How can an antibody cover a patch of exposed hydrophobic side chains while satisfying the charged and polar groups around it? That is the problem posed by this site on the crossover junction endodeoxyribonuclease RusA from Aquificota, where nonpolar strands lie beside a polar helix and charged loops. Every structure and binding outcome here is a computer prediction, with nothing measured.

The target sequence: MRRREDIVLFLSTLPVPKSNRYIRRKNGQVFKPARVLHWESRALWEIRNQFDGDGFKKPVSVEVYFFLPDRRKRDIDNMLKTLWDILEKANVIANDNLIFATKTVKVPKSGTSGTVIVIKPFRNPKRVIEEYRLHLEEFKKELST

The starting antibody Fv: VH: EVQLLESGGGLVQPGGSLRLSCAASGFTSSNGLMSWVRQAPGKGLEWVSAITYRGGNKYYADSVKGRFTISRDNSKNTLYLQMNSLRAEDTAVYYCAKGLTTSAYWGQGTLVTVSS VL: DIQMTQSPSSLSASVGDRVTITCRASQSEPGALNWYQQKPGKAPKLLIYAIMLLSSGVPSRFSGSGSGTDFTLTISSLQPEDFATYYCQQFDAQNPNTFGQGTKVEIK

Co-folded model of the target and the binder:
Amino acid sequence: MRRREDIVLFLSTLPVPKSNRYIRRKNGQVFKPARVLHWESRALWEIRNQFDGDGFKKPVSVEVYFFLPDRRKRDIDNMLKTLWDILEKANVIANDNLIFATKTVKVPKSGTSGTVIVIKPFRNPKRVIEEYRLHLEEFKKELST
Amino acid sequence: EVQLLESGGGLVQPGGSLRLSCAASGFTSSNGLMSWVRQAPGKGLEWVSAITYRGGNKYYADSVKGRFTISRDNSKNTLYLQMNSLRAEDTAVYYCAKGLTTSAYWGQGTLVTVSS
Amino acid sequence: DIQMTQSPSSLSASVGDRVTITCRASQSEPGALNWYQQKPGKAPKLLIYAIMLLSSGVPSRFSGSGSGTDFTLTISSLQPEDFATYYCQQFDAQNPNTFGQGTKVEIK
Repeated sequence: MRRREDIVLFLSTLPVPKSNRYIRRKNGQVFKPARVLHWESRALWEIRNQFDGDGFKKPVSVEVYFFLPDRRKRDIDNMLKTLWDILEKANVIANDNLIFATKTVKVPKSGTSGTVIVIKPFRNPKRVIEEYRLHLEEFKKELST
Repeated sequence: EVQLLESGGGLVQPGGSLRLSCAASGFTSSNGLMSWVRQAPGKGLEWVSAITYRGGNKYYADSVKGRFTISRDNSKNTLYLQMNSLRAEDTAVYYCAKGLTTSAYWGQGTLVTVSS
Repeated sequence: DIQMTQSPSSLSASVGDRVTITCRASQSEPGALNWYQQKPGKAPKLLIYAIMLLSSGVPSRFSGSGSGTDFTLTISSLQPEDFATYYCQQFDAQNPNTFGQGTKVEIK
């Protein structure tokens, strides 16, 4: 039986938050600032140095670890949106709708900046469904008593 | 059922050449890097070389640049290390490892001895 | 090349002891530091990747931590099978691997 390997990637920086990726001009035009374009180009280059194989085309679980270099406030969801876009653009996953499960951690006070991404085949959907069914049945039972 | 099996080690004179092979089985072809790591008798681990899945990038330790060439044949699931201009300090057990950042799978190693 | 310095180079401990091994990078690195266990005559085994993530099948008594240039491997309660040599390894995208010199953990 052949096993699809996990993909583990390192990026040297944190993704630019989704809210900062575009600028609206007075004439209504929307564009990406040069800083965003440079980050995207660097991230794609870093991924290419680590991975040139076939990306995932089936459901995946993704773990993400954001190593924070300082105490500035950063929202996980804003960074994840940018990260999902880059993984898709780099063909690590065919589409971000394939991400069926995720675990995300901000690692505080790391003294370094970086992003670790672990992508695995999504497994055990039957077991996950049964666990939710059991939880839901117990919850309904308590409500009716 | 994941296996890596090195071969091609042996005794060689200084200035000689050897080609190491690593046969891989039980993997799909989805992860990028395979690596060579060596260990001299009684010493620690030393990274030697790495190659991405399609060979778009090849990496070498400074101690082996210009003398060693990494390659792979994905139709055979086999990794190679061509070692030329061998020196006494190249004497080591050579391990094949798979995974860029985790080296999660290792072979048993093959001994290369460079001696007169 | 980035230098990785482990300390101590060896230690003696008893079953049940808490053991801490440190690894210091010559410069600050993002989160690509791994730990390996090697027993005599065997290939290395990955214990921890990305500073703190346990490899599959590794007991929870192993843990990793660190920040900046200083990283630790901790064994919370040493078991007989844990007597081995331990290596840290730092990943750099330009030079994928640099190993520490190793730490031998011996029976007291």

Numbering runs sequentially along each chain. Each mutant is made from the baseline, the best design so far, and compared with it.

## Light-chain 93

Light-chain A93 has no lasting contact with the target, so what does A93->P do? It is predicted to boost binding and becomes the baseline. The pose shifts: proline meets target Q50, heavy-chain S29 reaches target R4, and light-chain Y49 reaches target V8. A stiffer loop may seat the antibody better.

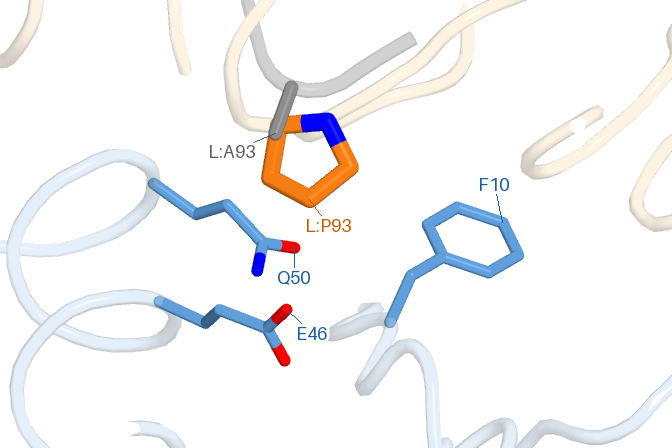
Light-chain A93->P, with the old side chain gray, the new one orange, and target F10, E46 and Q50 blue. The close-ups each come from a single predicted structure, whose polar contacts are dashed; only those that persist from model to model count as bonds in the text.

## Both CDR1 loops

Heavy-chain N31 touches target I7 and F51, and light-chain A32 touches target F10. What follows from heavy-chain N31->Y + light-chain A32->I? The pair is predicted to be helpful and is kept. Tyrosine lies against target R4, F51, G53 and D54, hydrogen-bonding to D54, while isoleucine spans target F10 and V116. Either may help by filling empty space.

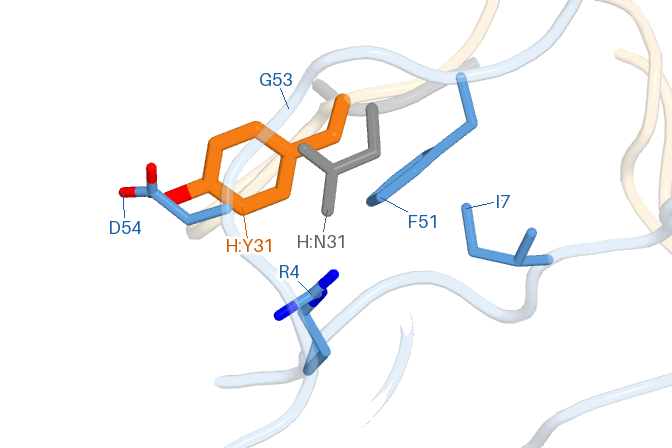
Heavy-chain N31->Y with target R4, I7, F51, G53 and D54.

## Tyrosine and proline

Heavy-chain Y31 holds those contacts, while light-chain P93 now touches target F10, E46 and Q50 and bonds through its backbone to target N49. What about heavy-chain Y31->N + light-chain P93->L? Predicted binding diminishes, so the baseline stays. Asparagine retains only target F51, and leucine only target E46 and Q50; the reduced coverage probably matters.

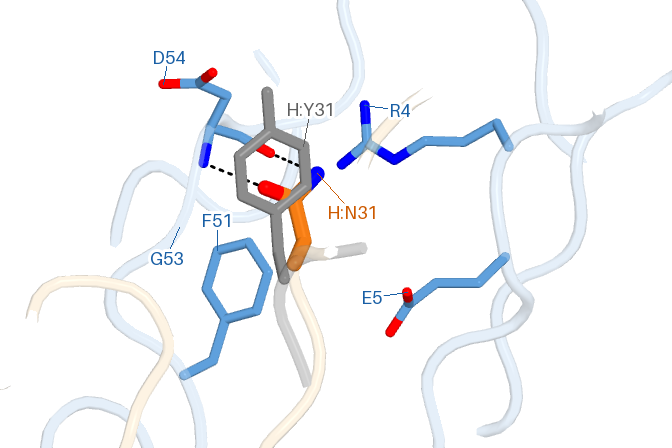
Heavy-chain Y31->N with target R4, E5, F51, G53 and D54.

## Across three loops

Heavy-chain L33 grazes target N49 and Q50, heavy-chain Y53 and R54 grip the target's D52 loop, and light-chain P93 rests on its helix. How does heavy-chain L33->T + Y53->G + R54->S + light-chain P93->L fare? It is predicted to be very harmful and is dropped. Bonds to target D52 survive, but target D54 loses its salt bridge and its bond to heavy-chain Y31, and leucine misses target F10. These losses may add up.

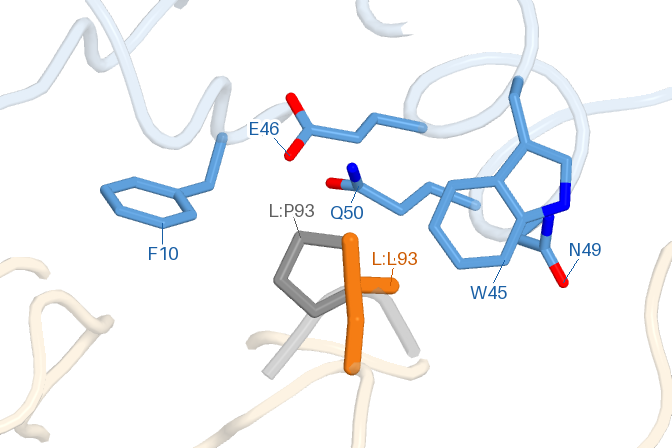
Light-chain P93->L with target F10, W45, E46, N49 and Q50.

## Aromatic rings

With heavy-chain Y53 on target D52 and G53, and light-chain P93 bridging target F10 and the helix, what comes of heavy-chain Y53->F + light-chain P93->Y? The mutant is predicted to diminish binding and is set aside. Phenylalanine preserves the old contacts. The new tyrosine hydrogen-bonds to target E46 but loses target F10 and N49, making it the likelier cause.

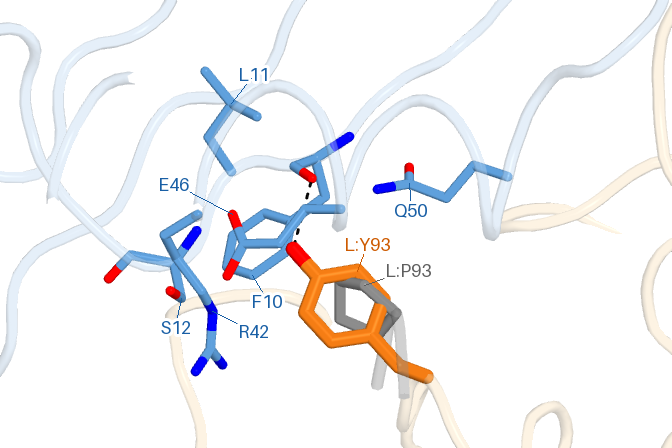
Light-chain P93->Y with target F10, L11, S12, R42, E46 and Q50.

## Around target D54

Target D54 takes a hydrogen bond from heavy-chain Y31 and a salt bridge from heavy-chain R54. What happens with heavy-chain Y31->N + R54->S? This is predicted to be harmful, and the baseline stands. Serine bonds to target D52, and asparagine to the backbone of target D54. Leaving that residue's carboxylate without either partner may be the cost.

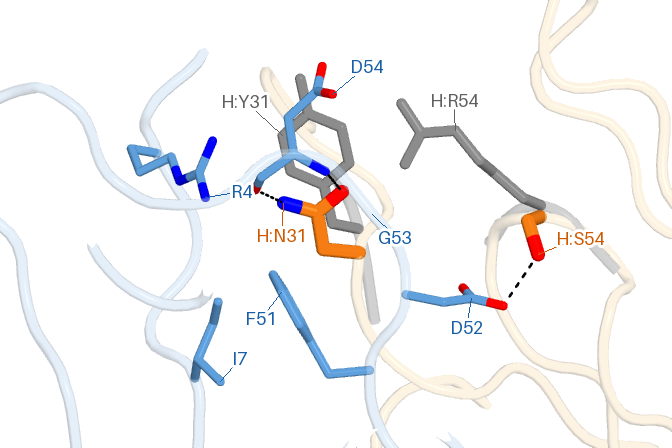
Heavy-chain Y31->N + R54->S with target R4, I7, F51, D52, G53 and D54.

## Toward the target's strand

Heavy-chain R54 grips the target's D52 loop, heavy-chain L100 contacts target V8 and Q50, heavy-chain T101 touches target E5, and light-chain N95 has no regular partner. What of heavy-chain R54->S + L100->A + T101->V + light-chain N95->M? Together they are predicted to boost binding, and all carry forward.

Valine takes over the backbone hydrogen bond to target V8 and covers target V8, L9 and F10. Serine bonds to target D52, while alanine and methionine only skim the surface. Matching valine to a hydrophobic strand plausibly outweighs the lost salt bridge, though no mutant isolates it.

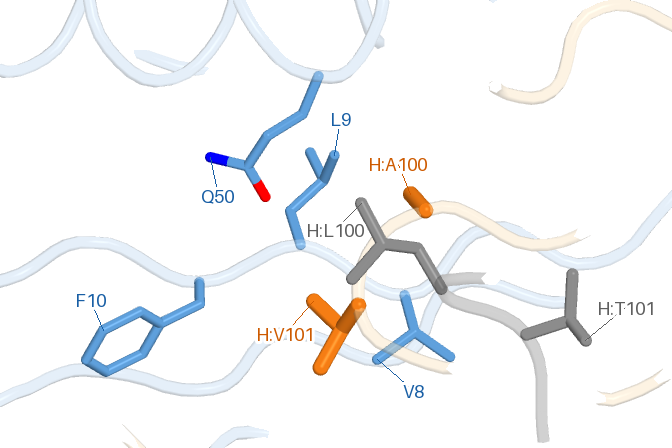
Heavy-chain L100->A + T101->V with target V8, L9, F10 and Q50, the old binder overlaid on the new pose.

## Heavy-chain 32

The backbone of heavy-chain G32 hydrogen-bonds to target E5. How does G32->Y compare? It is predicted to be harmful and is not kept. Tyrosine gains target I7, V8 and F51, including a hydrogen bond, but loses the E5 bond. Glycine may permit a loop shape worth more than the added contacts.

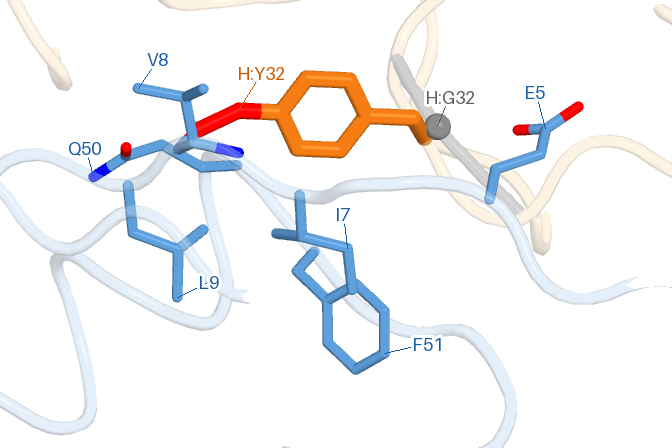
Heavy-chain G32->Y with target E5, I7, V8, L9, Q50 and F51.

## Polar groups in CDR-H2

Heavy-chain S54 bonds to target D52, and heavy-chain N57 to the backbone of target R48. Where does S54->G + N57->D lead? Binding is predicted to diminish, leaving the baseline unchanged. Glycine keeps only the backbone bond, and aspartate merely brushes target N49. Neither offers a side-chain hydrogen-bond donor, which probably explains the decline.

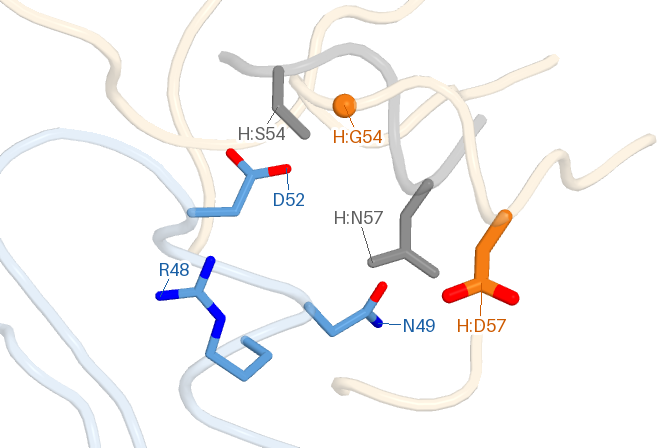
Heavy-chain S54->G + N57->D with target R48, N49 and D52.

## Around target V8

Heavy-chain V101 lies along target V8 to F10, and light-chain Y49 also touches V8. What does heavy-chain V101->W + light-chain Y49->H bring? It is predicted to diminish binding sharply and is discarded. No reliable pose emerges, so contacts cannot explain it; tryptophan may simply be too bulky.

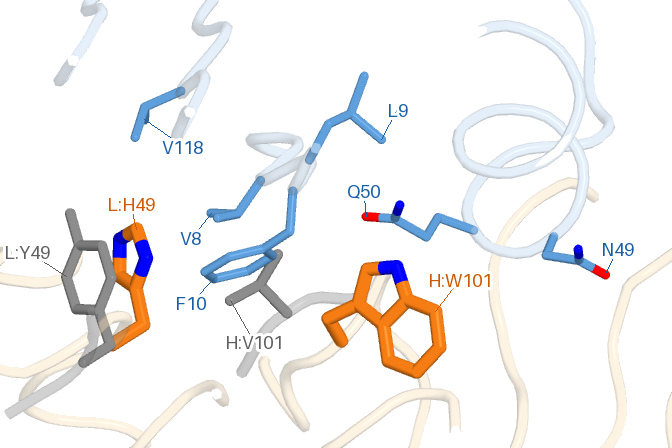
Heavy-chain V101->W + light-chain Y49->H with target V8, L9, F10, N49, Q50 and V118.

## Light-chain 53

Light-chain L53 rests against target Y65. What is the effect of L53->Y? This single substitution is predicted to be very harmful, and leucine stays. The modelled complex is too uncertain to read, but a rigid ring might not fit where leucine does.

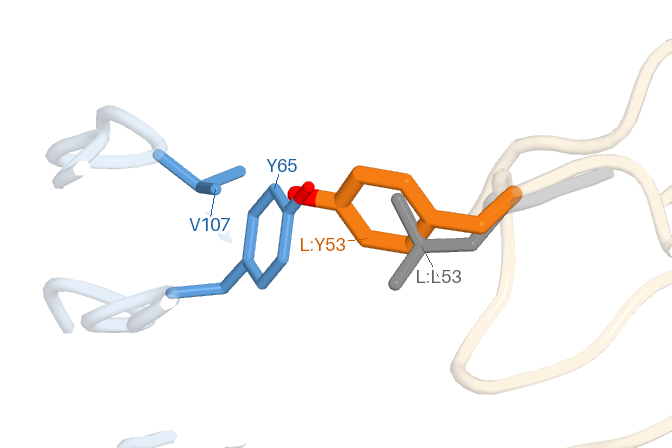
Light-chain L53->Y with target Y65 and V107, the mutant overlaid on the earlier pose.

## Heavy-chain 29 and 53

Heavy-chain S29 skims target E5, while heavy-chain Y53 contacts target D52 and G53. How about S29->Y + Y53->H? It is predicted to be harmless but no real gain, so the baseline holds. Tyrosine finds no stable partner, and histidine preserves both contacts, probably because the D52 bond uses the backbone and either ring can cover G53.

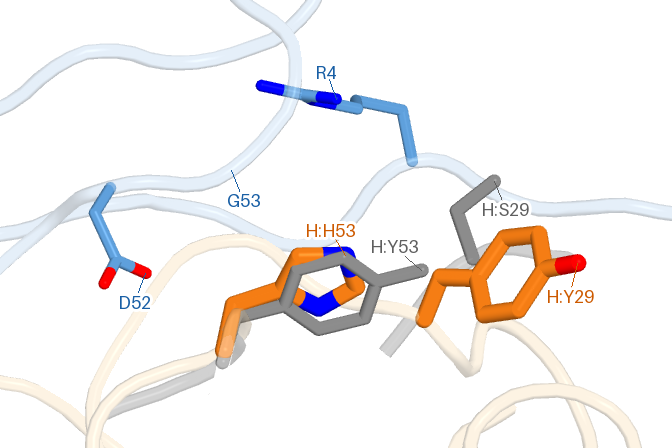
Heavy-chain S29->Y + Y53->H with target R4, D52 and G53.

## Heavy-chain 29 alone

Given that glancing contact with target E5, what does heavy-chain S29->Q do? Predicted binding is about unchanged, and serine remains. Glutamine only brushes target R3, R4 and E5, suggesting a position at the rim of the interface.

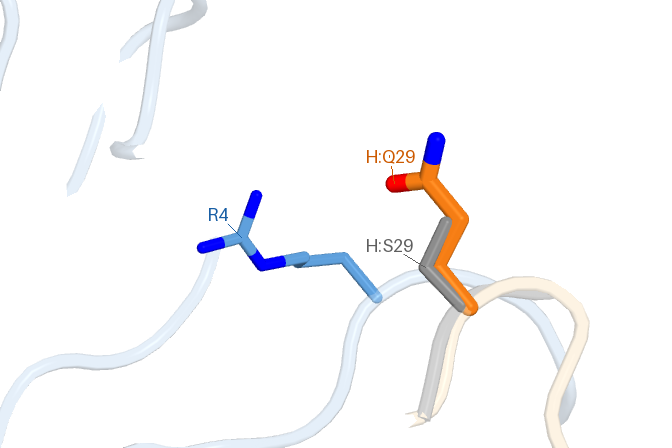
Heavy-chain S29->Q with target R4.

## Hydrophobic size

Heavy-chain V101 covers the target's V8 strand, and light-chain L53 meets target Y65. What results from heavy-chain V101->F + light-chain L53->V? The pair is predicted to be harmful and is dropped. The new valine still touches target Y65, while phenylalanine adds target V116 but loses the backbone bond to target V8. The ring may hold the backbones apart, though shortening leucine could also contribute.

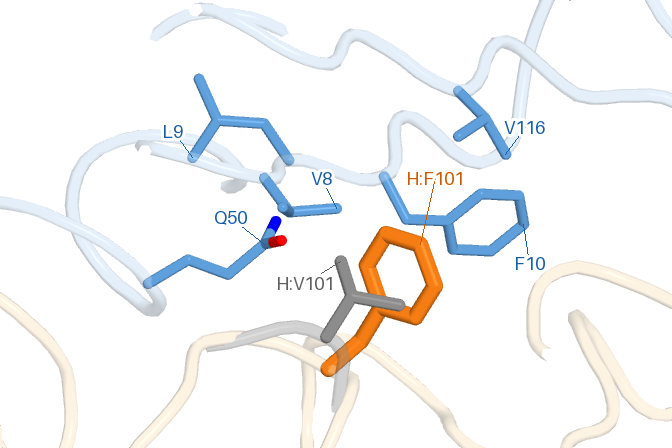
Heavy-chain V101->F with target V8, L9, F10, Q50 and V116.

## Heavy-chain 33 and 56

Heavy-chain L33 now sits against target Q50, and heavy-chain G56 grazes target D52. How does L33->V + G56->Y turn out? It is predicted to be helpful and becomes the baseline. Contacts at both positions are unchanged and do not explain why. Elsewhere, heavy-chain T52 and A100 settle against target N49 and Q50 respectively, perhaps reflecting a closer fit.

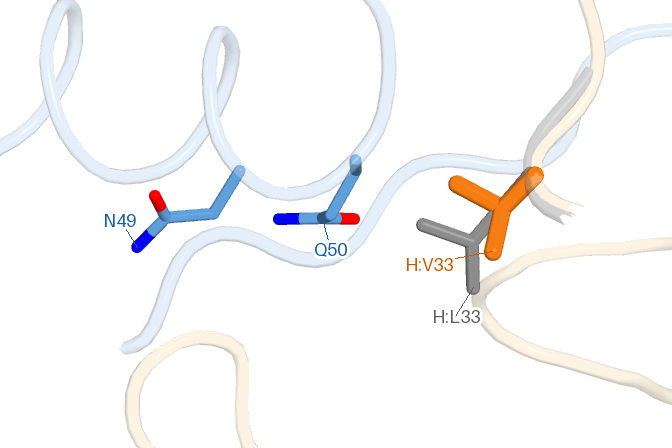
Heavy-chain L33->V with target N49 and Q50.

## Charge and polarity

Heavy-chain S29 and N57 make only passing contacts, heavy-chain T52 bonds to target D52, and light-chain I51 touches target F67 and T112. What about heavy-chain S29->E + T52->K + N57->W + light-chain I51->N? Predicted binding diminishes greatly, and none is kept. Lysine trades target D52 for bonds to target R48 and N49, asparagine scarcely reaches target F67, and glutamate and tryptophan find no partners. Heavy-chain Y31 also loses its bond to target D54, so several losses probably combine.

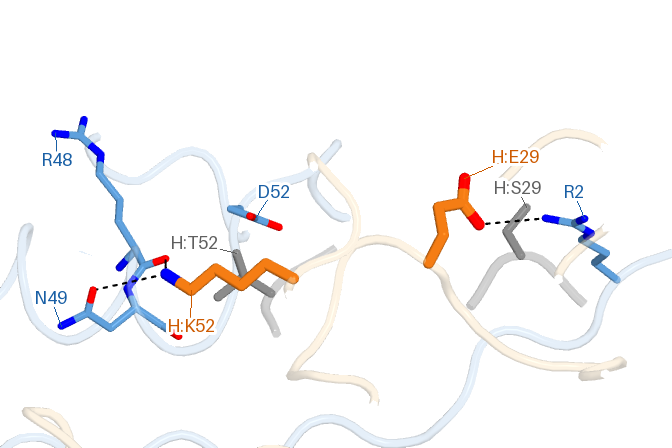
Heavy-chain S29->E + T52->K with target R2, R48, N49 and D52.

## A glycine in each chain

Heavy-chain G32 and light-chain G31 make backbone bonds to target E5 and T112 respectively. What follows from heavy-chain G32->Y + light-chain G31->S? The mutant is predicted to be very harmful and is rejected. Both bonds vanish, leaving tyrosine against target E5 and serine grazing target F10. Side chains may distort the loop shapes these glycines allow.

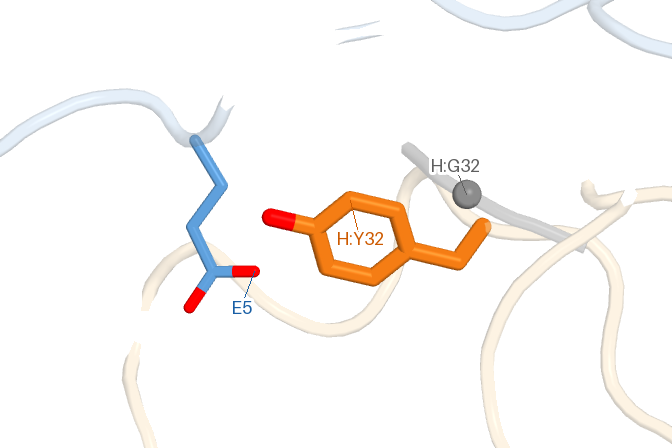
Heavy-chain G32->Y with target E5.

## What this target wants

The best design carries heavy-chain N31->Y + L33->V + R54->S + G56->Y + L100->A + T101->V and light-chain A32->I + A93->P + N95->M. It is predicted to bind far better than the start, with a confidently modelled interface.

Its sequence: VH: EVQLLESGGGLVQPGGSLRLSCAASGFTSSYGVMSWVRQAPGKGLEWVSAITYSGYNKYYADSVKGRFTISRDNSKNTLYLQMNSLRAEDTAVYYCAKGAVTSAYWGQGTLVTVSS VL: DIQMTQSPSSLSASVGDRVTITCRASQSEPGILNWYQQKPGKAPKLLIYAIMLLSSGVPSRFSGSGSGTDFTLTISSLQPEDFATYYCQQFDPQMPNTFGQGTKVEIK

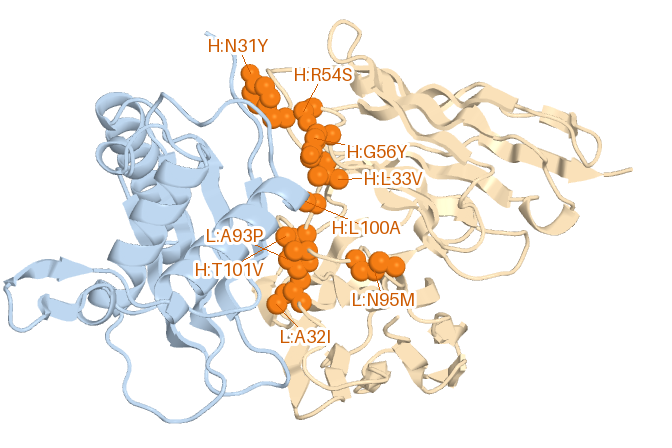
The final complex, with the target pale blue, the binder pale orange and side chains that differ from the start as orange spheres.

On the target's strands, the predictions favor medium-sized aliphatic side chains: heavy-chain V101 and light-chain I32, I51 and L53. Against its helix, they favor proline at light-chain 93. At its acidic loop, they favor a tyrosine at heavy-chain 31 for target D54, and small hydrogen-bond donors at heavy-chain 52 and 54 for target D52. Many of these preferences are inferred from combined substitutions.

Heavy-chain 29 appears tolerant, and heavy-chain 53 accepts another ring. The predictions argue against aromatic bulk at heavy-chain 32 and light-chain 53, probably also at heavy-chain 101, and against trading backbone hydrogen bonds for extra packing.